The target is a bacterial acyl carrier protein: MTLQDVLKEAFNMKDSEYTDAQSLMQLEDWDSMNHMVFITQLEEVFGVELSGDEIISLETIGDVKKLLDRKGKTEKI

The starting antibody Fv, numbered sequentially along each chain: VH: QVQLKQSGPGLVQPSQSLSITCTVSGFSPTVYFFHWVRQSPGKGLEWLGVIWNEEFKFYNTPFTSRLSINKDNSKSQVFFKMNSLQSNDTAIYYCARTLFTSRSLRMYWGQGTLVTVSA VL: DILLTQSPVILSVSPGERVSFSCRASQSAKKSVHWYQQRTNGSPRLLIKYASTRVSGIPSRFSGSGSGTDFTLSINSVESEDIADYYCQQTGLFALTFGAGTKLELK

Here is the predicted structure of the unmutated complex.
Amino acid sequence: MTLQDVLKEAFNMKDSEYTDAQSLMQLEDWDSMNHMVFITQLEEVFGVELSGDEIISLETIGDVKKLLDRKGKTEKI
Amino acid sequence: QVQLKQSGPGLVQPSQSLSITCTVSGFSPTVYFFHWVRQSPGKGLEWLGVIWNEEFKFYNTPFTSRLSINKDNSKSQVFFKMNSLQSNDTAIYYCARTLFTSRSLRMYWGQGTLVTVSA
Amino acid sequence: DILLTQSPVILSVSPGERVSFSCRASQSAKKSVHWYQQRTNGSPRLLIKYASTRVSGIPSRFSGSGSGTDFTLSINSVESEDIADYYCQQTGLFALTFGAGTKLELK
Repeated sequence: MTLQDVLKEAFNMKDSEYTDAQSLMQLEDWDSMNHMVFITQLEEVFGVELSGDEIISLETIGDVKKLLDRKGKTEKI
Repeated sequence: QVQLKQSGPGLVQPSQSLSITCTVSGFSPTVYFFHWVRQSPGKGLEWLGVIWNEEFKFYNTPFTSRLSINKDNSKSQVFFKMNSLQSNDTAIYYCARTLFTSRSLRMYWGQGTLVTVSA
Repeated sequence: DILLTQSPVILSVSPGERVSFSCRASQSAKKSVHWYQQRTNGSPRLLIKYASTRVSGIPSRFSGSGSGTDFTLSINSVESEDIADYYCQQTGLFALTFGAGTKLELK
């Protein structure tokens, strides 16, 4: 699964919303529960471990991409 | 085959602390959020808090000063501790794990722990 | 916090009647309100998720509607097995919250 696939599954995100500037919380279907699903799927799909500070830092899709880059997972983005 | 098995005391004296251990089997707890919920005849269902790991937890506002939730992934255990219990804390306390697959909202629930705080 | 107010506290009906349960949110929860059934001595059972989506295995007589602050659960023809307490829950924001419930009983 790609990052775009994870976002679509967790948030019902539209393809047009897949931009680096897109706020996660501003997605139409975002809620606190599907945010927890998203964090869980990030760890599982990309094989990463996220700290609390890293989780809090994820405000935009661009932030997610930067985090995955720092974790060496750019091939799945 | 996901199971959440709860422990803890049934009777608590006023002002004492409550501790409940939720032992998980069937999956690794590392990648799941765990919730604590209680239910009392007078107040119905109350969400108490959630834990991902020691750096990411959220407690319901009325409980922030007296609630501690911890998780030990190596033991497959989640811990609930609440201090300064009063009679209105009498309830059935549940641990629960979210079902992962996206937006299902179904949960796996523990069997519940009845906690009675004597008057 | 988003507070949920359920009304009425008790609904008394005869089998076959249509009933509706109200849940009002103190601020918008968008569509992130969910309905649970709890029978005496039972665990809560999810009926409707995201305001209007019936969960697999839930009878078609149950339906939900609403968004924002005003939400409704309906049973179009009550059966005796539907006697239970009904709760709404919001997951829009932390802390997650439940309504105080509505009791459905037979006359």

All structures and outcomes here are computer predictions, not measurements.

## Candidate 1: VL 92

Q: VL Gly92, in CDR-L3, makes a backbone hydrogen bond with target Ser32. What does Gly92 to Tyr do?

A: It is predicted to be strongly advantageous and becomes the incumbent. Tyrosine keeps the bond and packs against target Trp30 and Asp31, probably covering loop surface that glycine cannot reach.

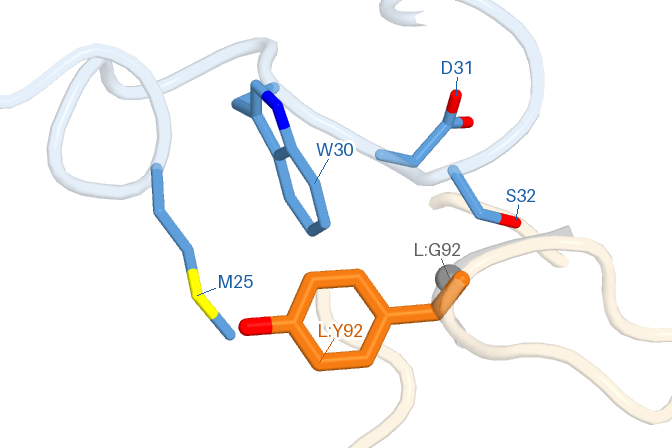
VL Gly92 to Tyr (old side chain gray, new orange) beside target Trp30, Asp31 and Ser32 (blue). Here and below, any dashes link polar atoms that lie close in one sampled model; the text counts only contacts that most of the models share.

## Candidate 2: VH 55

Q: VH Glu55, in CDR-H2, only grazes target Ser51 and Gly52. How does Glu55 to Val fare?

A: It scores level with the incumbent, which stays. Valine grazes the same pair, suggesting that neither side chain contributes much.

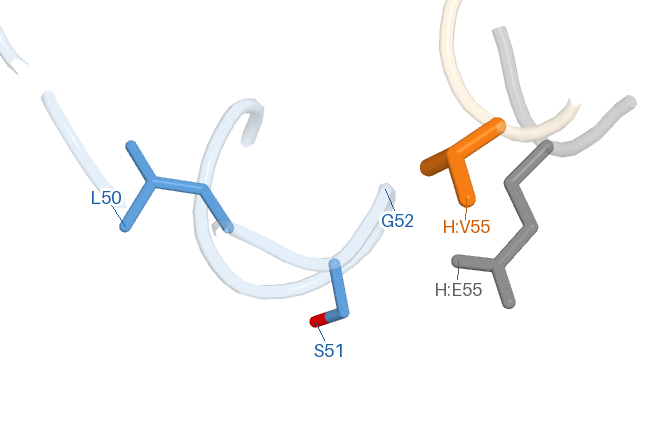
VH Glu55 to Val near target Leu50, Ser51 and Gly52.

## Candidate 3: VL 94

Q: VL Phe94, in CDR-L3, rests against target Ser32, Met33 and Met36. What about Phe94 to His?

A: The prediction is severely damaging, and the edit is dropped. No reliable bound structure emerges, so contacts cannot explain the loss. Plausibly, polar histidine is a poor neighbour for two greasy methionines.

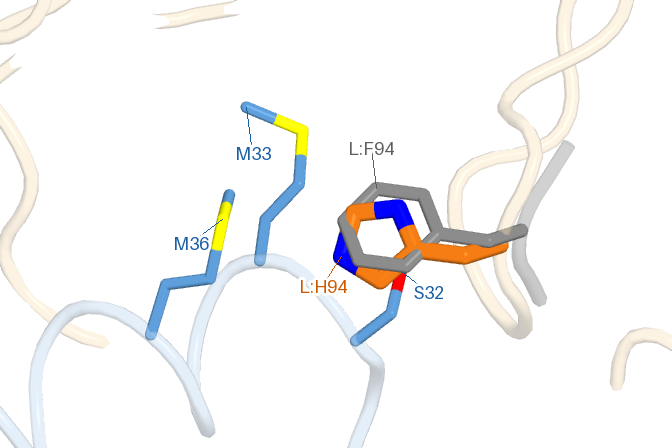
VL Phe94 to His with target Ser32, Met33 and Met36.

## Candidate 4: VL 92

Q: VL Tyr92 lies against target Trp30 and Asp31, its backbone bonded to Ser32. What follows from Tyr92 to Phe?

A: The edit is predicted to be tolerated, and tyrosine stays. Phenylalanine makes the same contacts, so the hydroxyl appears dispensable.

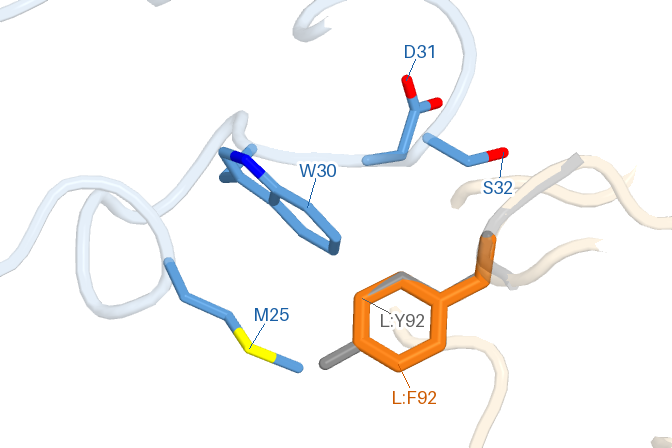
VL Tyr92 to Phe with target Trp30, Asp31 and Ser32.

## Candidate 5: VH 33

Q: VH Phe33, in CDR-H1, presses on target Met36 and Thr40. How does Phe33 to Trp compare?

A: It ties with the incumbent and is not kept. Tryptophan packs against target Met36 and Ile39 and hydrogen-bonds to Thr40 and the Met36 backbone. Losses elsewhere, including VH Phe56 against target Met36, may offset those gains.

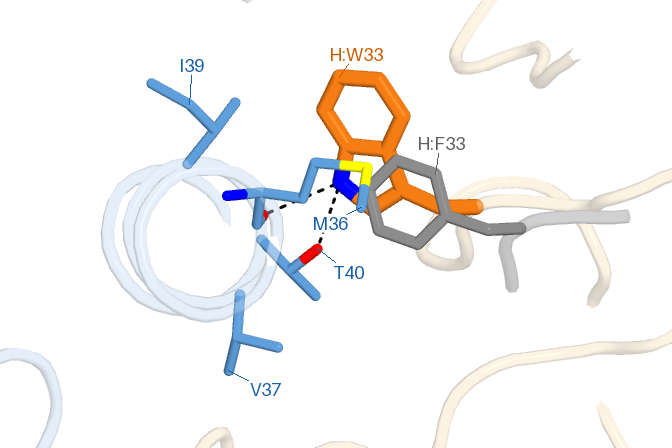
VH Phe33 to Trp with target Met36, Ile39 and Thr40.

## Candidate 6: VH 99

Q: VH Leu99, in CDR-H3, has no lasting contact with the target. What does Leu99 to Ser do?

A: It scores above the incumbent and replaces it. Serine only brushes target Val37, while VH Val31 gains contacts with target Thr40, Glu43 and Glu44. The benefit may be indirect, through loop shape, but the contacts do not settle it.

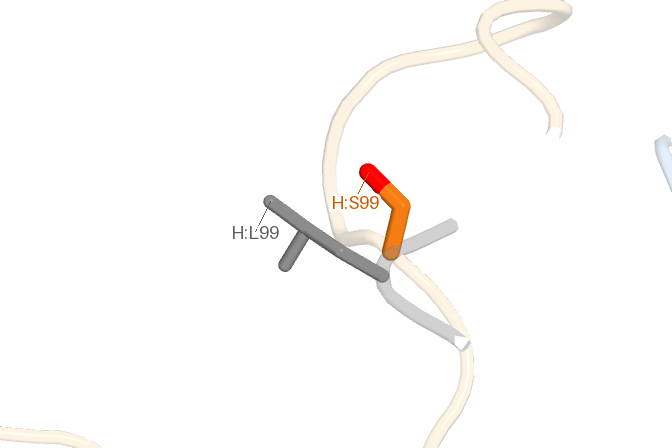
VH Leu99 to Ser, with no target residue close enough to draw.

## Candidate 7: VL 91

Q: VL Thr91, in CDR-L3, hydrogen-bonds to target Asp31 and the backbone of Ser32 and Met33, and leans on Met33. What about Thr91 to Ser?

A: The swap is predicted to be neutral, and threonine stays. Serine loses the target Met33 contacts but still bonds to Asp31 and Ser32, so threonine's methyl group seems optional.

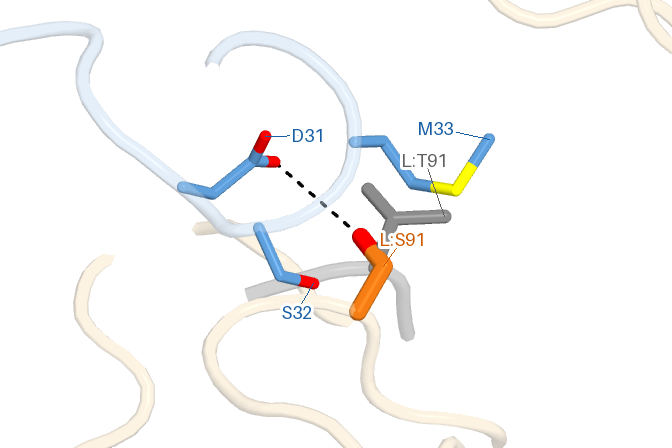
VL Thr91 to Ser with target Asp31, Ser32 and Met33.

## Candidate 8: VH 103

Q: VH Arg103, in CDR-H3, hydrogen-bonds to the backbone of target Glu9 and Ala10 and touches Asn12. How does Arg103 to Pro fare?

A: It is predicted to be tolerated, leaving the incumbent in place. Proline makes no persistent contact, which suggests that arginine's bonds add little.

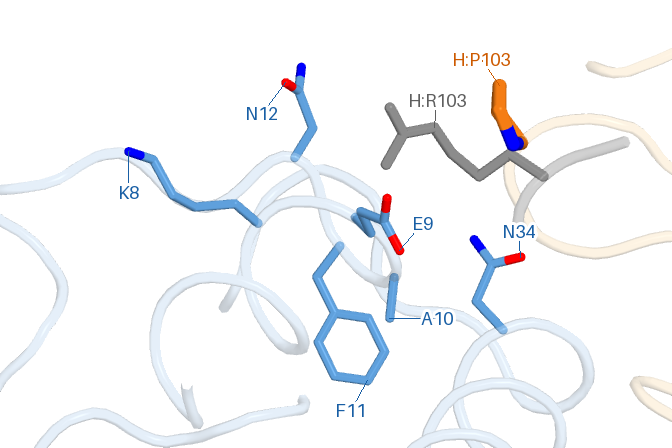
VH Arg103 to Pro near target Glu9, Ala10 and Asn12.

## Candidate 9: VH 33, 100, 101 and VL 93

Q: What happens with VH Phe33 to Trp, VH Phe100 to Trp, VH Thr101 to Gly and VL Leu93 to His together? The old residues meet, respectively, target Met36 and Ile39; Thr40, Gln41 and Glu44; Val37, faintly; and Trp30.

A: The set scores far below the incumbent and is discarded. Both tryptophans pack and hydrogen-bond, and the glycine skims the target, but VL His93 no longer packs against target Trp30. That loss or a floppier CDR-H3 could be responsible; no single edit can be blamed.

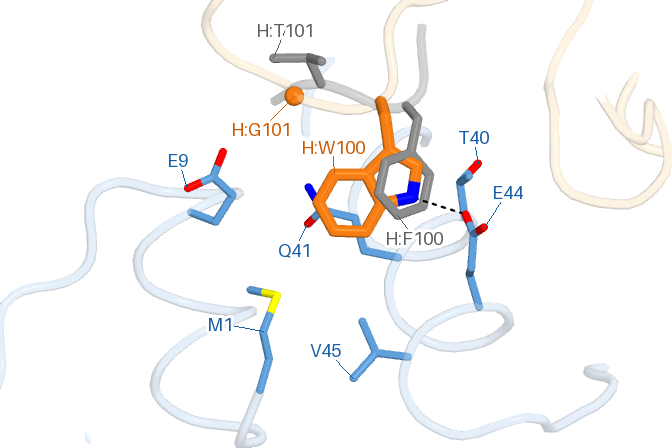
VH Phe100 to Trp and Thr101 to Gly with target Thr40, Gln41, Glu44 and Val45.

## Candidate 10: VH 100, 102, 103 and VL 50

Q: What about VH Phe100 to Val, VH Ser102 to Phe, VH Arg103 to Gly and VL Tyr50 to Val? The old residues meet, respectively, target Thr40, Gln41 and Glu44; Gln41; Glu9, Ala10 and Asn12; and, faintly, Asp31 and Asn34.

A: No clear change is predicted, and none is kept. VH Val100 retains only target Thr40, while VH Gly103 and VL Val50 lose touch. VH Phe102 spreads across target Glu9, Ala10, Val37, Phe38 and Gln41, perhaps compensating.

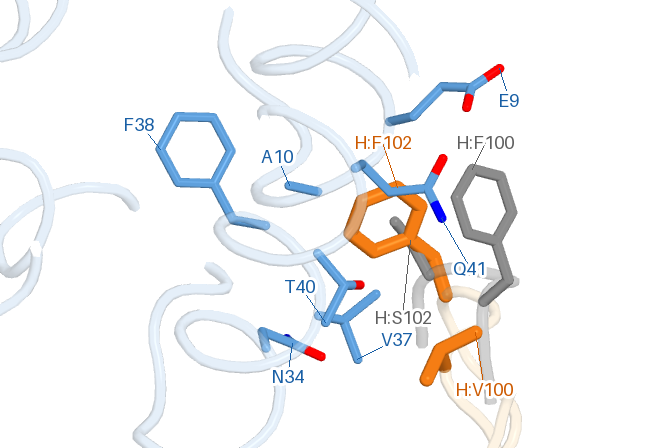
VH Ser102 to Phe and Phe100 to Val with target Val37, Phe38, Thr40 and Gln41.

## Candidate 11: VH 30

Q: VH Thr30, in CDR-H1, just reaches target Glu43. What does Thr30 to Asn do?

A: It scores alongside the incumbent, which stays. Asparagine makes the same glancing contact, as might be expected at the interface's edge.

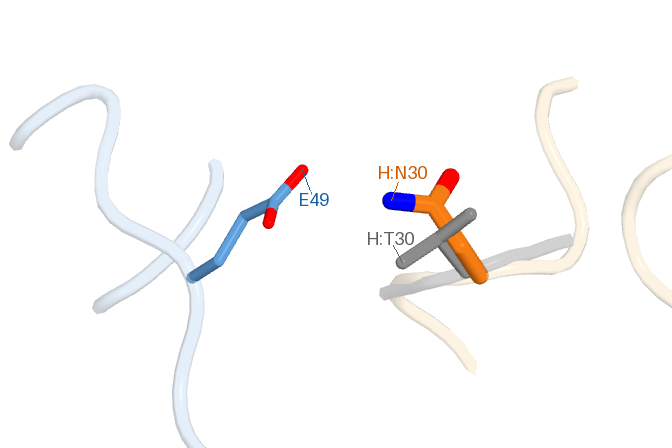
VH Thr30 to Asn near target Glu49.

## Candidate 12: VH 32, 98, 102 and VL 91

Q: How do VH Tyr32 to Arg, VH Thr98 to Ile, VH Ser102 to Asn and VL Thr91 to Asn fare together? The old residues meet, respectively, target Thr40; Met33 and Thr40, faintly; Gln41; and Asp31 through Met33.

A: They are predicted to be tolerated but are not adopted. VH Arg32 forms a salt bridge with target Glu44, VH Ile98 packs against target Met33, and VH Asn102 bonds to target Asp29 instead of Gln41. VL Asn91 loses the bond to target Asp31, so gains and losses may cancel.

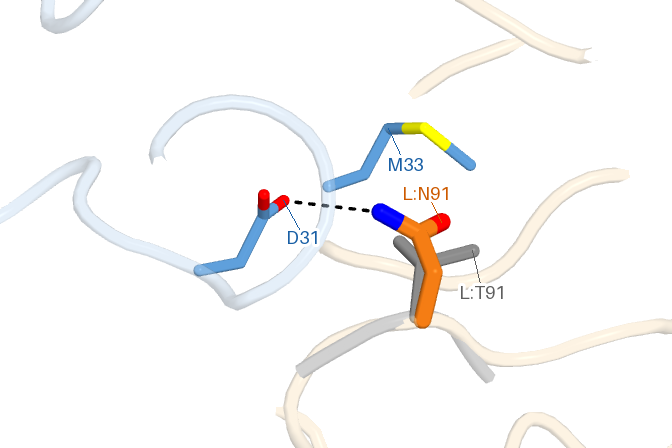
VL Thr91 to Asn with target Asp31 and Met33.

## Candidate 13: VL 92

Q: VL Tyr92 covers target Trp30 and Asp31 and bonds to Ser32. With VH Ser99 now present, what does Tyr92 to Gly do?

A: The reversal is predicted to be damaging, so tyrosine stays. A backbone bond to target Ser32 survives but the packing disappears. Since phenylalanine matched tyrosine, the ring is probably what counts.

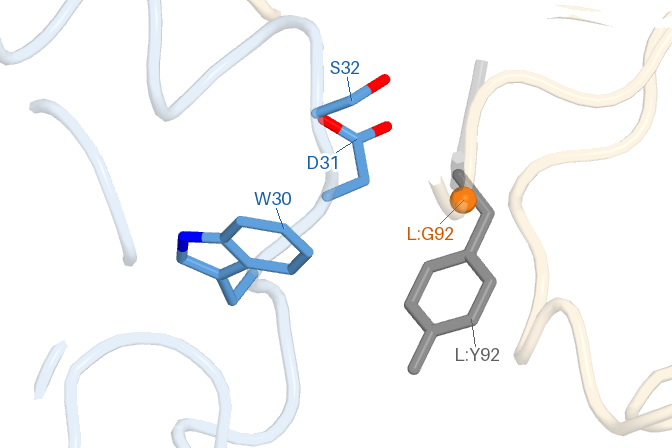
VL Tyr92 to Gly with target Trp30, Asp31 and Ser32.

## Candidate 14: VH 55, 100, 103 and VL 94

Q: What about VH Glu55 to Arg, VH Phe100 to Ile, VH Arg103 to Pro and VL Phe94 to Leu? The old residues meet, respectively, target Ser51 through Asp53, faintly; Thr40, Gln41 and Glu44; Glu9, Ala10 and Asn12; and Ser32 and Met36.

A: This set scores above the incumbent, and all four edits carry forward. VH Arg55 forms a salt bridge with target Glu43, packs against Glu49 and bonds to the Leu50 backbone. VH Ile100 contacts target Thr40 and Gln41, VH Pro103 meets target Asn34, and VL Leu94 stays against target Ser32. A positive charge plausibly suits this acidic patch, though its share of the gain is untested.

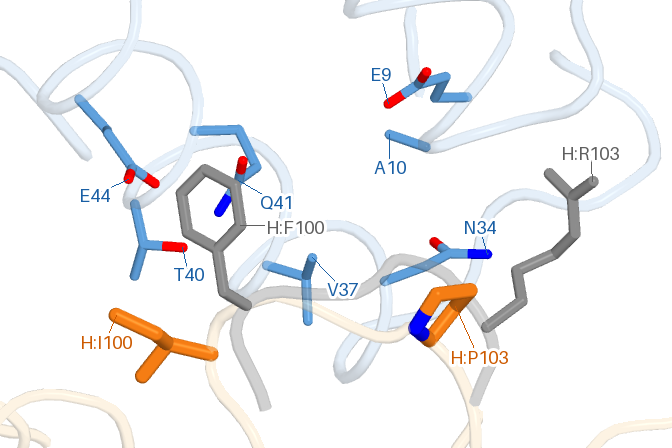
VH Phe100 to Ile and Arg103 to Pro with target Asn34, Thr40 and Gln41.

## Candidate 15: VH 33

Q: VH Phe33 now sits against target Met36, Val37 and Thr40. What follows from Phe33 to Pro?

A: The edit scores below the incumbent and is dropped. Proline has no stable contact, and VH Trp52 loses target Thr40 and Glu43. A large ring seems needed against this helix, and proline may also distort the loop.

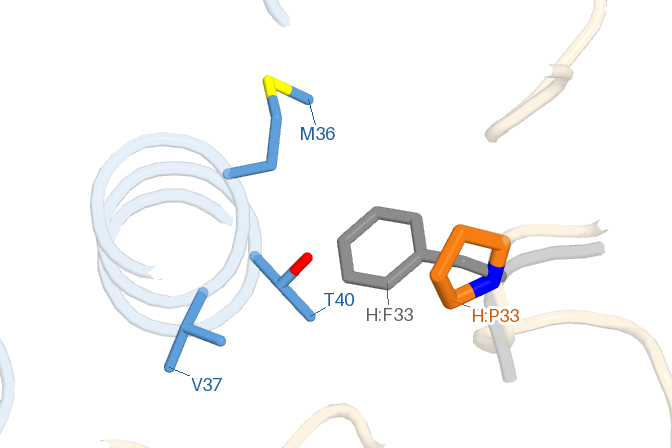
VH Phe33 to Pro with target Met36, Val37 and Thr40.

## What this target favors

The best design is candidate 14, predicted to score far above the start: VH: QVQLKQSGPGLVQPSQSLSITCTVSGFSPTVYFFHWVRQSPGKGLEWLGVIWNERFKFYNTPFTSRLSINKDNSKSQVFFKMNSLQSNDTAIYYCARTSITSPSLRMYWGQGTLVTVSA VL: DILLTQSPVILSVSPGERVSFSCRASQSAKKSVHWYQQRTNGSPRLLIKYASTRVSGIPSRFSGSGSGTDFTLSINSVESEDIADYYCQQTYLLALTFGAGTKLELK

It carries VH Arg55, Ser99, Ile100 and Pro103, plus VL Tyr92 and Leu94.

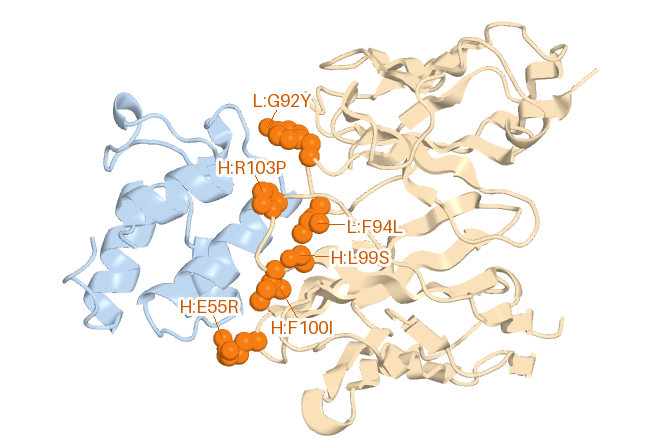
The final complex, target pale blue and binder pale orange, with side chains changed from the start as orange spheres.

The predictions favor an aromatic ring at VL 92 over target Trp30 and Asp31, alongside hydrogen bonds from VL 91 and 92 to target Ser32. They favor phenylalanine or tryptophan at VH 33, against the helix bearing target Met36 and Thr40, and a hydrophobic residue at VL 94. VH Trp52 and Phe56 add further packing along that helix.

Serine is preferred to leucine at VH 99, for unclear reasons. Arginine at VH 55, facing target Glu43, is promising but appears only within a group of edits. VH 30 and 103 look permissive.

The predictions argue against glycine at VL 92, histidine at VL 94, proline at VH 33 and candidate 9's combination. They also caution that extra hydrogen bonds alone need not improve a design.